# A nanobody against a DUF6957 domain

Our target was a DUF6957 domain-containing protein from Gammaproteobacteria. Its site combined loops, neighbouring strands and helices near both ends of the chain. Structures and changes in binding were all computed from modelled interfaces, not measured.

The target sequence: MAGTKLEKFNDFLLTEGEVIDSTCDDEAASIALAQELCPGKPYCSVRQWVLVDLDISDDKKALLKNQGLQPILLYAHSVVTDSARRFAPGDWVRSTLLVNLKSDFLFETKNSVYILLGAGSRKTAEPTVVTSIF

The starting nanobody: QVQLQESGGGLVQPGGSLRLSCAASGSISSNNSMGWYRQTPGNQRELVATITSGGITKYADSLKGRFTISRENAENTVYLQMNSLKPEDTAIYYCKYMELTSDFDFDAYWGQGTQVTVSS

Structure prediction before any mutation:
Amino acid sequence: MAGTKLEKFNDFLLTEGEVIDSTCDDEAASIALAQELCPGKPYCSVRQWVLVDLDISDDKKALLKNQGLQPILLYAHSVVTDSARRFAPGDWVRSTLLVNLKSDFLFETKNSVYILLGAGSRKTAEPTVVTSIF
Amino acid sequence: QVQLQESGGGLVQPGGSLRLSCAASGSISSNNSMGWYRQTPGNQRELVATITSGGITKYADSLKGRFTISRENAENTVYLQMNSLKPEDTAIYYCKYMELTSDFDFDAYWGQGTQVTVSS
Repeated sequence: MAGTKLEKFNDFLLTEGEVIDSTCDDEAASIALAQELCPGKPYCSVRQWVLVDLDISDDKKALLKNQGLQPILLYAHSVVTDSARRFAPGDWVRSTLLVNLKSDFLFETKNSVYILLGAGSRKTAEPTVVTSIF
Repeated sequence: QVQLQESGGGLVQPGGSLRLSCAASGSISSNNSMGWYRQTPGNQRELVATITSGGITKYADSLKGRFTISRENAENTVYLQMNSLKPEDTAIYYCKYMELTSDFDFDAYWGQGTQVTVSS
């Protein structure tokens, strides 16, 4: 019998979020910009993405901000290209916490930049829901 | 640090079945994902199915429910049951293990691959 994590993750997937219109559909140009603005970081272009605001206390949000992090994760249902070959086309991915969102479509984390292709959405979820992806 | 051993590939007639196995050994994280991917000559490696240690699965849309992924966490082994095999399923099938490191990065480990050939 599937546990609570599977049910919570399915609920997260099915819950409608705020739609975010596409700001980028040109992968090649976006990769070039990611390499310019985030030099030295592997890039991972994705589609069907969701920005996830973590439902955590204000105290925890402040601790993250002090570390240069924002309480936002990326979930993407479809990887297009991963320069570090960690993910294959069609894989899903959950990022680590956001450092900066550059140019409205470059989701930079400490060790990677995710290129947000096409339209996506934004949702709020508890950390346990999104960490269950691993 | 992680080694993957695939098995179960081979030659099968159209409509037949195969079960692939992949055992992970070494420094295994309690929170990981494992999966199967396939590759034909001249093409990129593509997702077939993944499963997390918590049991969450994803399948490639094109497989129409013919394949089932499962895992045995105690043995860190993932399985792919492939039914109703077609010639277009002919490919090298690779196992992948992935985990999040303490440095907020992802480590992916790939197996050597096992050949599946569906031929009349």

Residues were numbered sequentially along each chain, without an antibody scheme. Each mutant was compared with the parent sequence, the best design up to that point.

## The CDR loops

The first mutant combined G54I, F104Y and F106Y, and its predicted binding improved. In CDR2, isoleucine reached target K5 and S132, where glycine had made no lasting contact. In CDR3, Y104 kept target T96 and added K110, while Y106 stayed against target F87 and F134 and hydrogen-bonded to the R94 backbone. All three were carried forward, their separate contributions unknown.

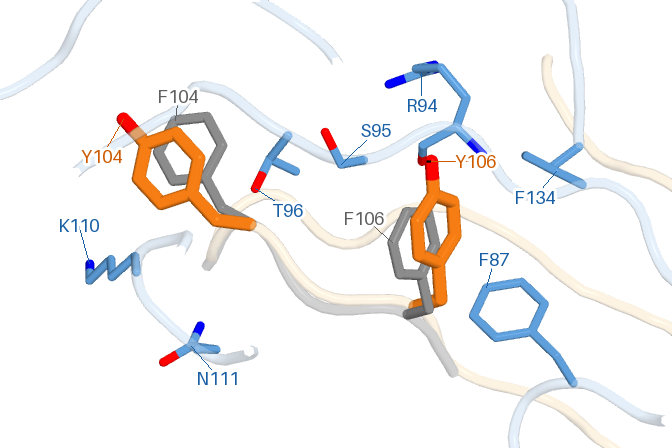
F104Y and F106Y near target F87, R94, T96, K110 and F134, with old side chains gray, new ones orange and target residues blue. Dashes in these pictures mark polar contacts in a single prediction; the text counts only contacts that most of the models share.

Next came N32Q with D103H, and modelled binding was weaker than the parent's. N32 in CDR1 had only grazed target F134, and D103 in CDR3 had a backbone hydrogen bond with target N111. The mutant could not be placed reliably, leaving the cause open.

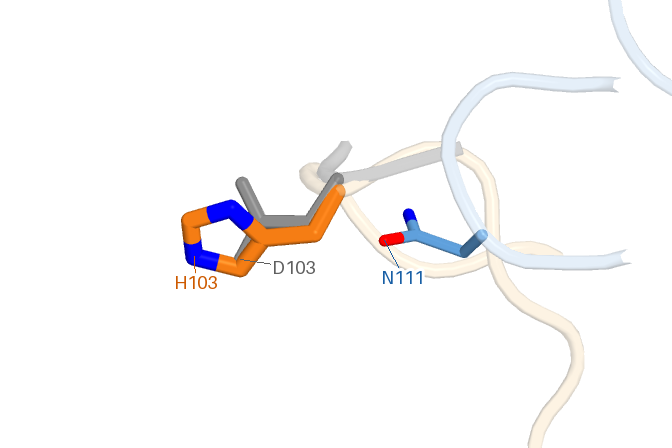
D103H beside target N111.

For T52Y with Y106K, binding probably deteriorated sharply. T52 in CDR2 had rested against target I133, and Y106 against target F87, R94 and F134. No trustworthy structure emerged, though replacing a ring with a charge among phenylalanines was plausibly costly.

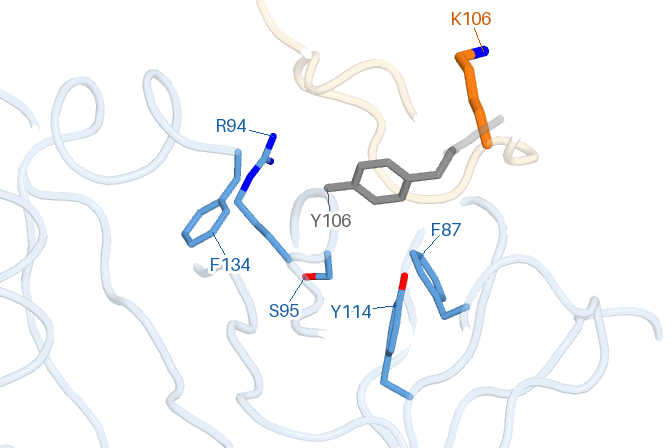
Y106K with target F87, R94 and F134.

## Around the target's central loop

With M98I alone, predicted binding improved greatly. This CDR3 position kept target R86 and F87 and added F134, while binder Y106 shifted its side-chain contact from target R94 to R86. A branched, less flexible hydrophobic group apparently suited the phenylalanines. I98 joined the parent sequence.

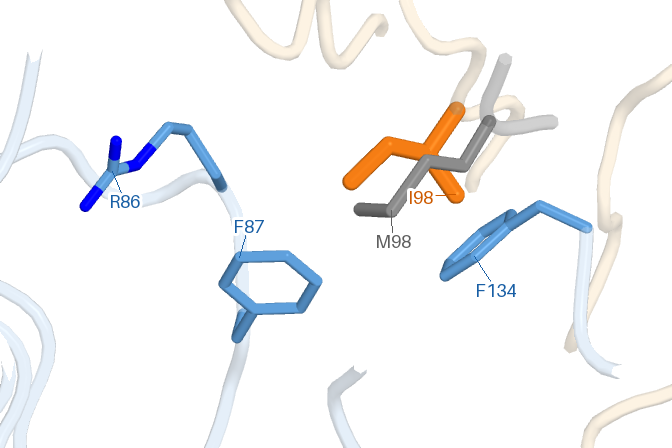
M98I among target R86, F87 and F134.

The K58R and D103L mutant was predicted to bind far more weakly. K58 in CDR2 had lain against target H77 and W92, hydrogen-bonding to the backbones of H77 and G90. Arginine preserved the charge but perhaps not the geometry. With no dependable model, and D103 also changed near target N111, that remained a guess.

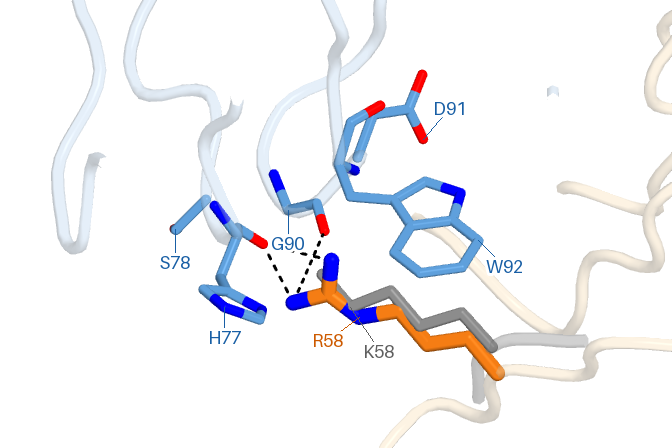
K58R near target H77, G90 and W92.

For N31H with T50R, computed binding fell steeply. In CDR2, arginine turned faint contacts into a salt bridge with target D91 and a hydrogen bond to the W92 backbone. But in CDR1, histidine lost asparagine's hydrogen bond to the target F134 backbone, and binder T52 and I56 left target I133 and W92, respectively. The new bonds may not have repaid those losses.

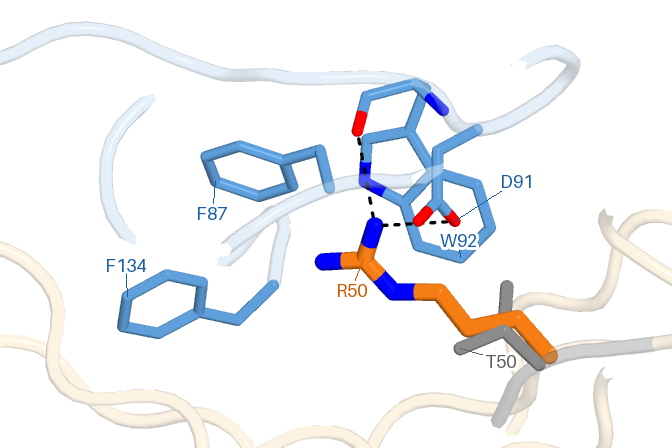
T50R beside target D91 and W92.

## CDR3 and its neighbours

With I98Q and Y104F, modelled binding deteriorated severely. I98 had contacted target R86, F87 and F134, and Y104 target T96, K110 and N111. The mutant's placement was uncertain, but a polar amide seemed a poor match for the phenylalanines.

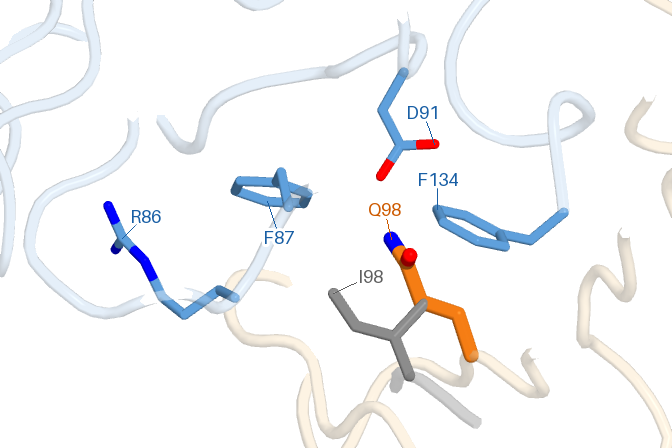
I98Q with target R86, F87 and F134.

The Y104V mutant was expected to bind more weakly than the parent sequence. Valine kept the backbone hydrogen bond with target N111 but lost T96 and K110, and binder D103 lost its own bond to N111. The side chain may have been too short.

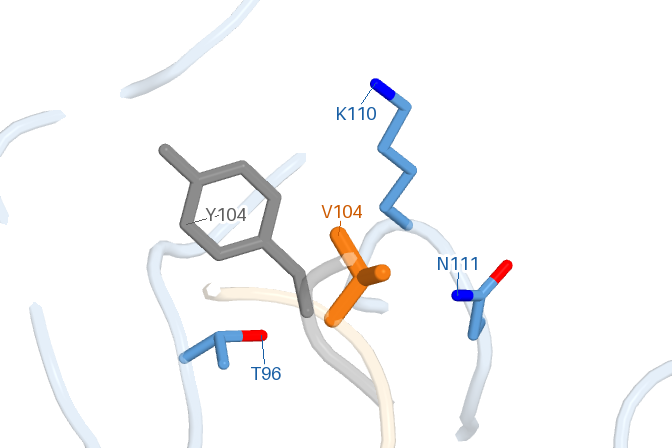
Y104V near target T96, K110 and N111.

For I56F, D103E and Y104K together, binding probably improved. In CDR2, phenylalanine kept target L6, F9 and W92 and exchanged S132 for L13, a hydrophobic setting suited to a ring. Binder T52 gained a hydrogen bond to the target I133 backbone. E103 traded its bond with target N111 for a salt bridge with R94, while K104 kept only the N111 backbone bond. Losing tyrosine's contacts was thus tolerable in this combination, and all three substitutions were kept.

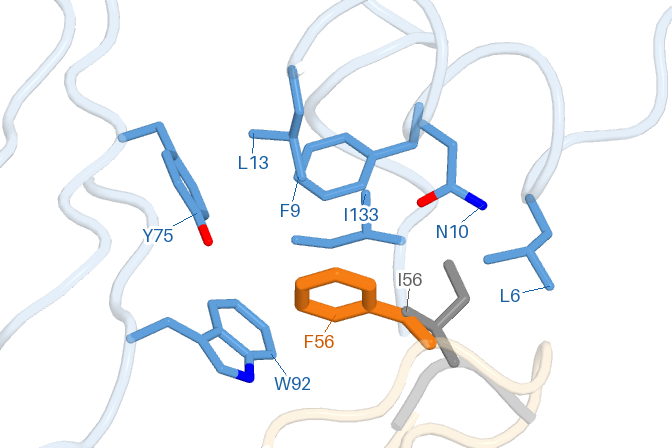
I56F among target L6, F9, L13 and W92.

## CDR1 and the other loops

With N31S, predicted binding was essentially unchanged. Serine touched target F134 as asparagine had, suggesting that either small polar residue served. The parent sequence retained N31.

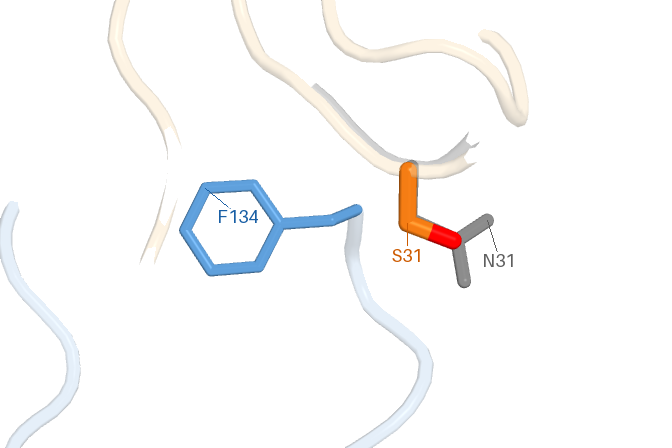
N31S beside target F134.

The K58N, K104F and Y106F mutant bound far more weakly in the prediction and had no reliable placement. Asparagine was probably too short for K58's bonds to target H77 and G90. K104 had bonded to target N111 through the backbone, and Y106 lost its hydroxyl near target R94. Both phenylalanines had been in the starting design, so neither alone excluded a well-defined complex.

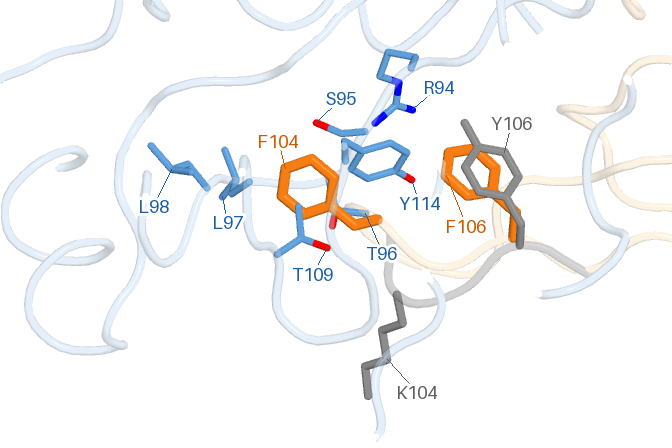
K104F and Y106F, laid onto the earlier design's pose, near target R94, T96 and Y114.

For K58I, L100I and D105E, binding probably dropped sharply, again without a credible structure. In CDR3, L100 had contacted target T96, and D105 target N111. Isoleucine could not supply K58's side-chain hydrogen bonds, although the other substitutions may also have mattered.

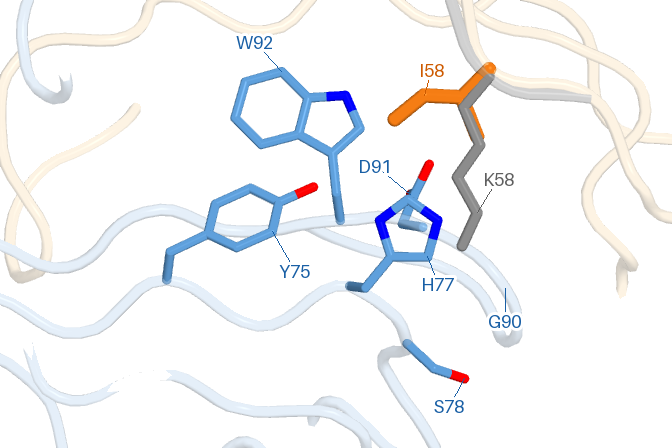
K58I, laid onto the earlier design's pose, near target H77, G90 and W92.

With S33K, T50V and G55D, computed binding deteriorated markedly. Lysine in CDR1 kept target F134 and added a hydrogen bond to the W92 backbone, while CDR2 positions 50 and 55 remained marginal. Binder L47 and T52 lost hydrogen bonds to the backbones of target P89 and I133, perhaps because the longer lysine shifted the interface.

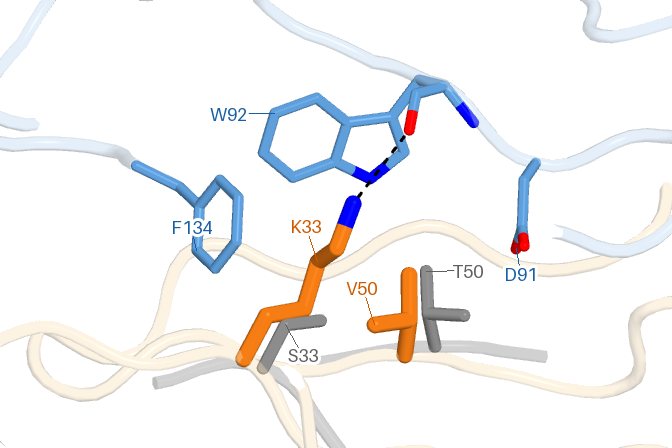
S33K and T50V near target D91, W92 and F134.

## The interface edges

The N31I and A108Q mutant was predicted to bind far more weakly. Position 31 still touched target F134, and CDR3 position 108 still touched target R86. The same L47 and T52 hydrogen bonds disappeared, but the contacts offered no clear explanation.

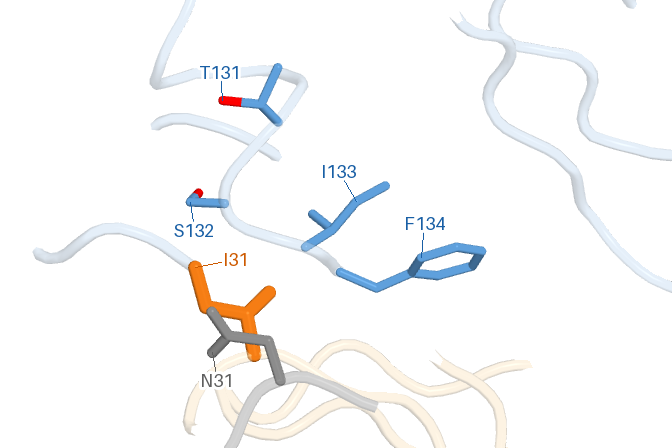
N31I near target S132, I133 and F134.

For D107E with A108I, binding probably improved. Neither acid at CDR3 position 107 contacted the target persistently. Isoleucine, like alanine, met target R86, perhaps covering more of its hydrocarbon stem. Binder N31 and I54 gained target S132. The L47 and T52 bonds vanished here too, so their loss alone could not explain the earlier declines. Both substitutions were kept.

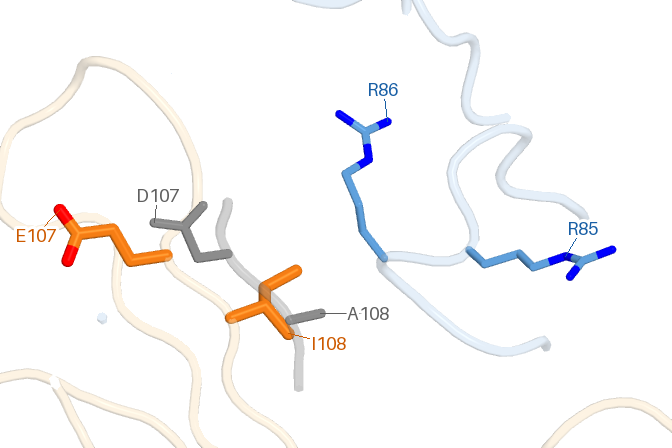
D107E and A108I near target R85 and R86.

## What the target wanted

That mutant was the best overall, with a confidently modelled interface and far stronger predicted binding than the start. It carried G54I, I56F, M98I, D103E, F104K, F106Y, D107E and A108I.

The final sequence: QVQLQESGGGLVQPGGSLRLSCAASGSISSNNSMGWYRQTPGNQRELVATITSIGFTKYADSLKGRFTISRENAENTVYLQMNSLKPEDTAIYYCKYIELTSEKDYEIYWGQGTQVTVSS

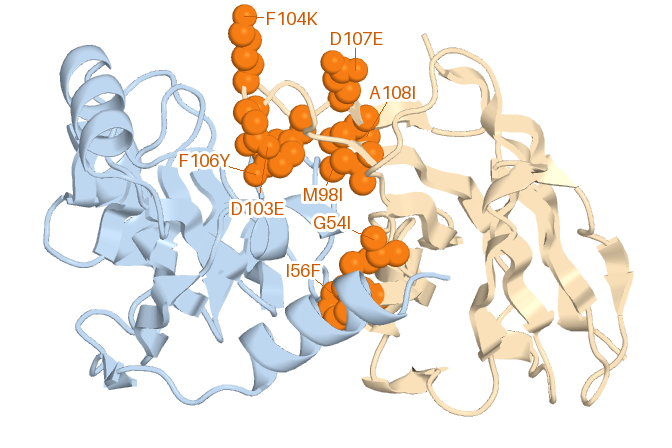
The final complex, with the target pale blue, the binder pale orange and side chains differing from the start as orange spheres.

The predictions favored hydrophobic coverage of two patches. Binder I98 and Y106 met target F87 and F134, with I98 the only gain isolated by a single substitution. Binder I54 and F56 covered the target's N-terminal helix, F56 also reaching W92.

Around these, the favored design kept polar partners: binder K58 for the target H77 and G90 backbones, Y37 for D91, K96 for the R86 backbone, E103 for R94, and Y106 for the R94 backbone and Y114. Small polar residues suited binder position 31, and isoleucine suited 108.

The predictions disfavored valine at binder position 104. They also disfavored mutants that replaced K58, put glutamine at 98 or lysine at 106, or placed long cations at 33 or 50, though those changes always came with others.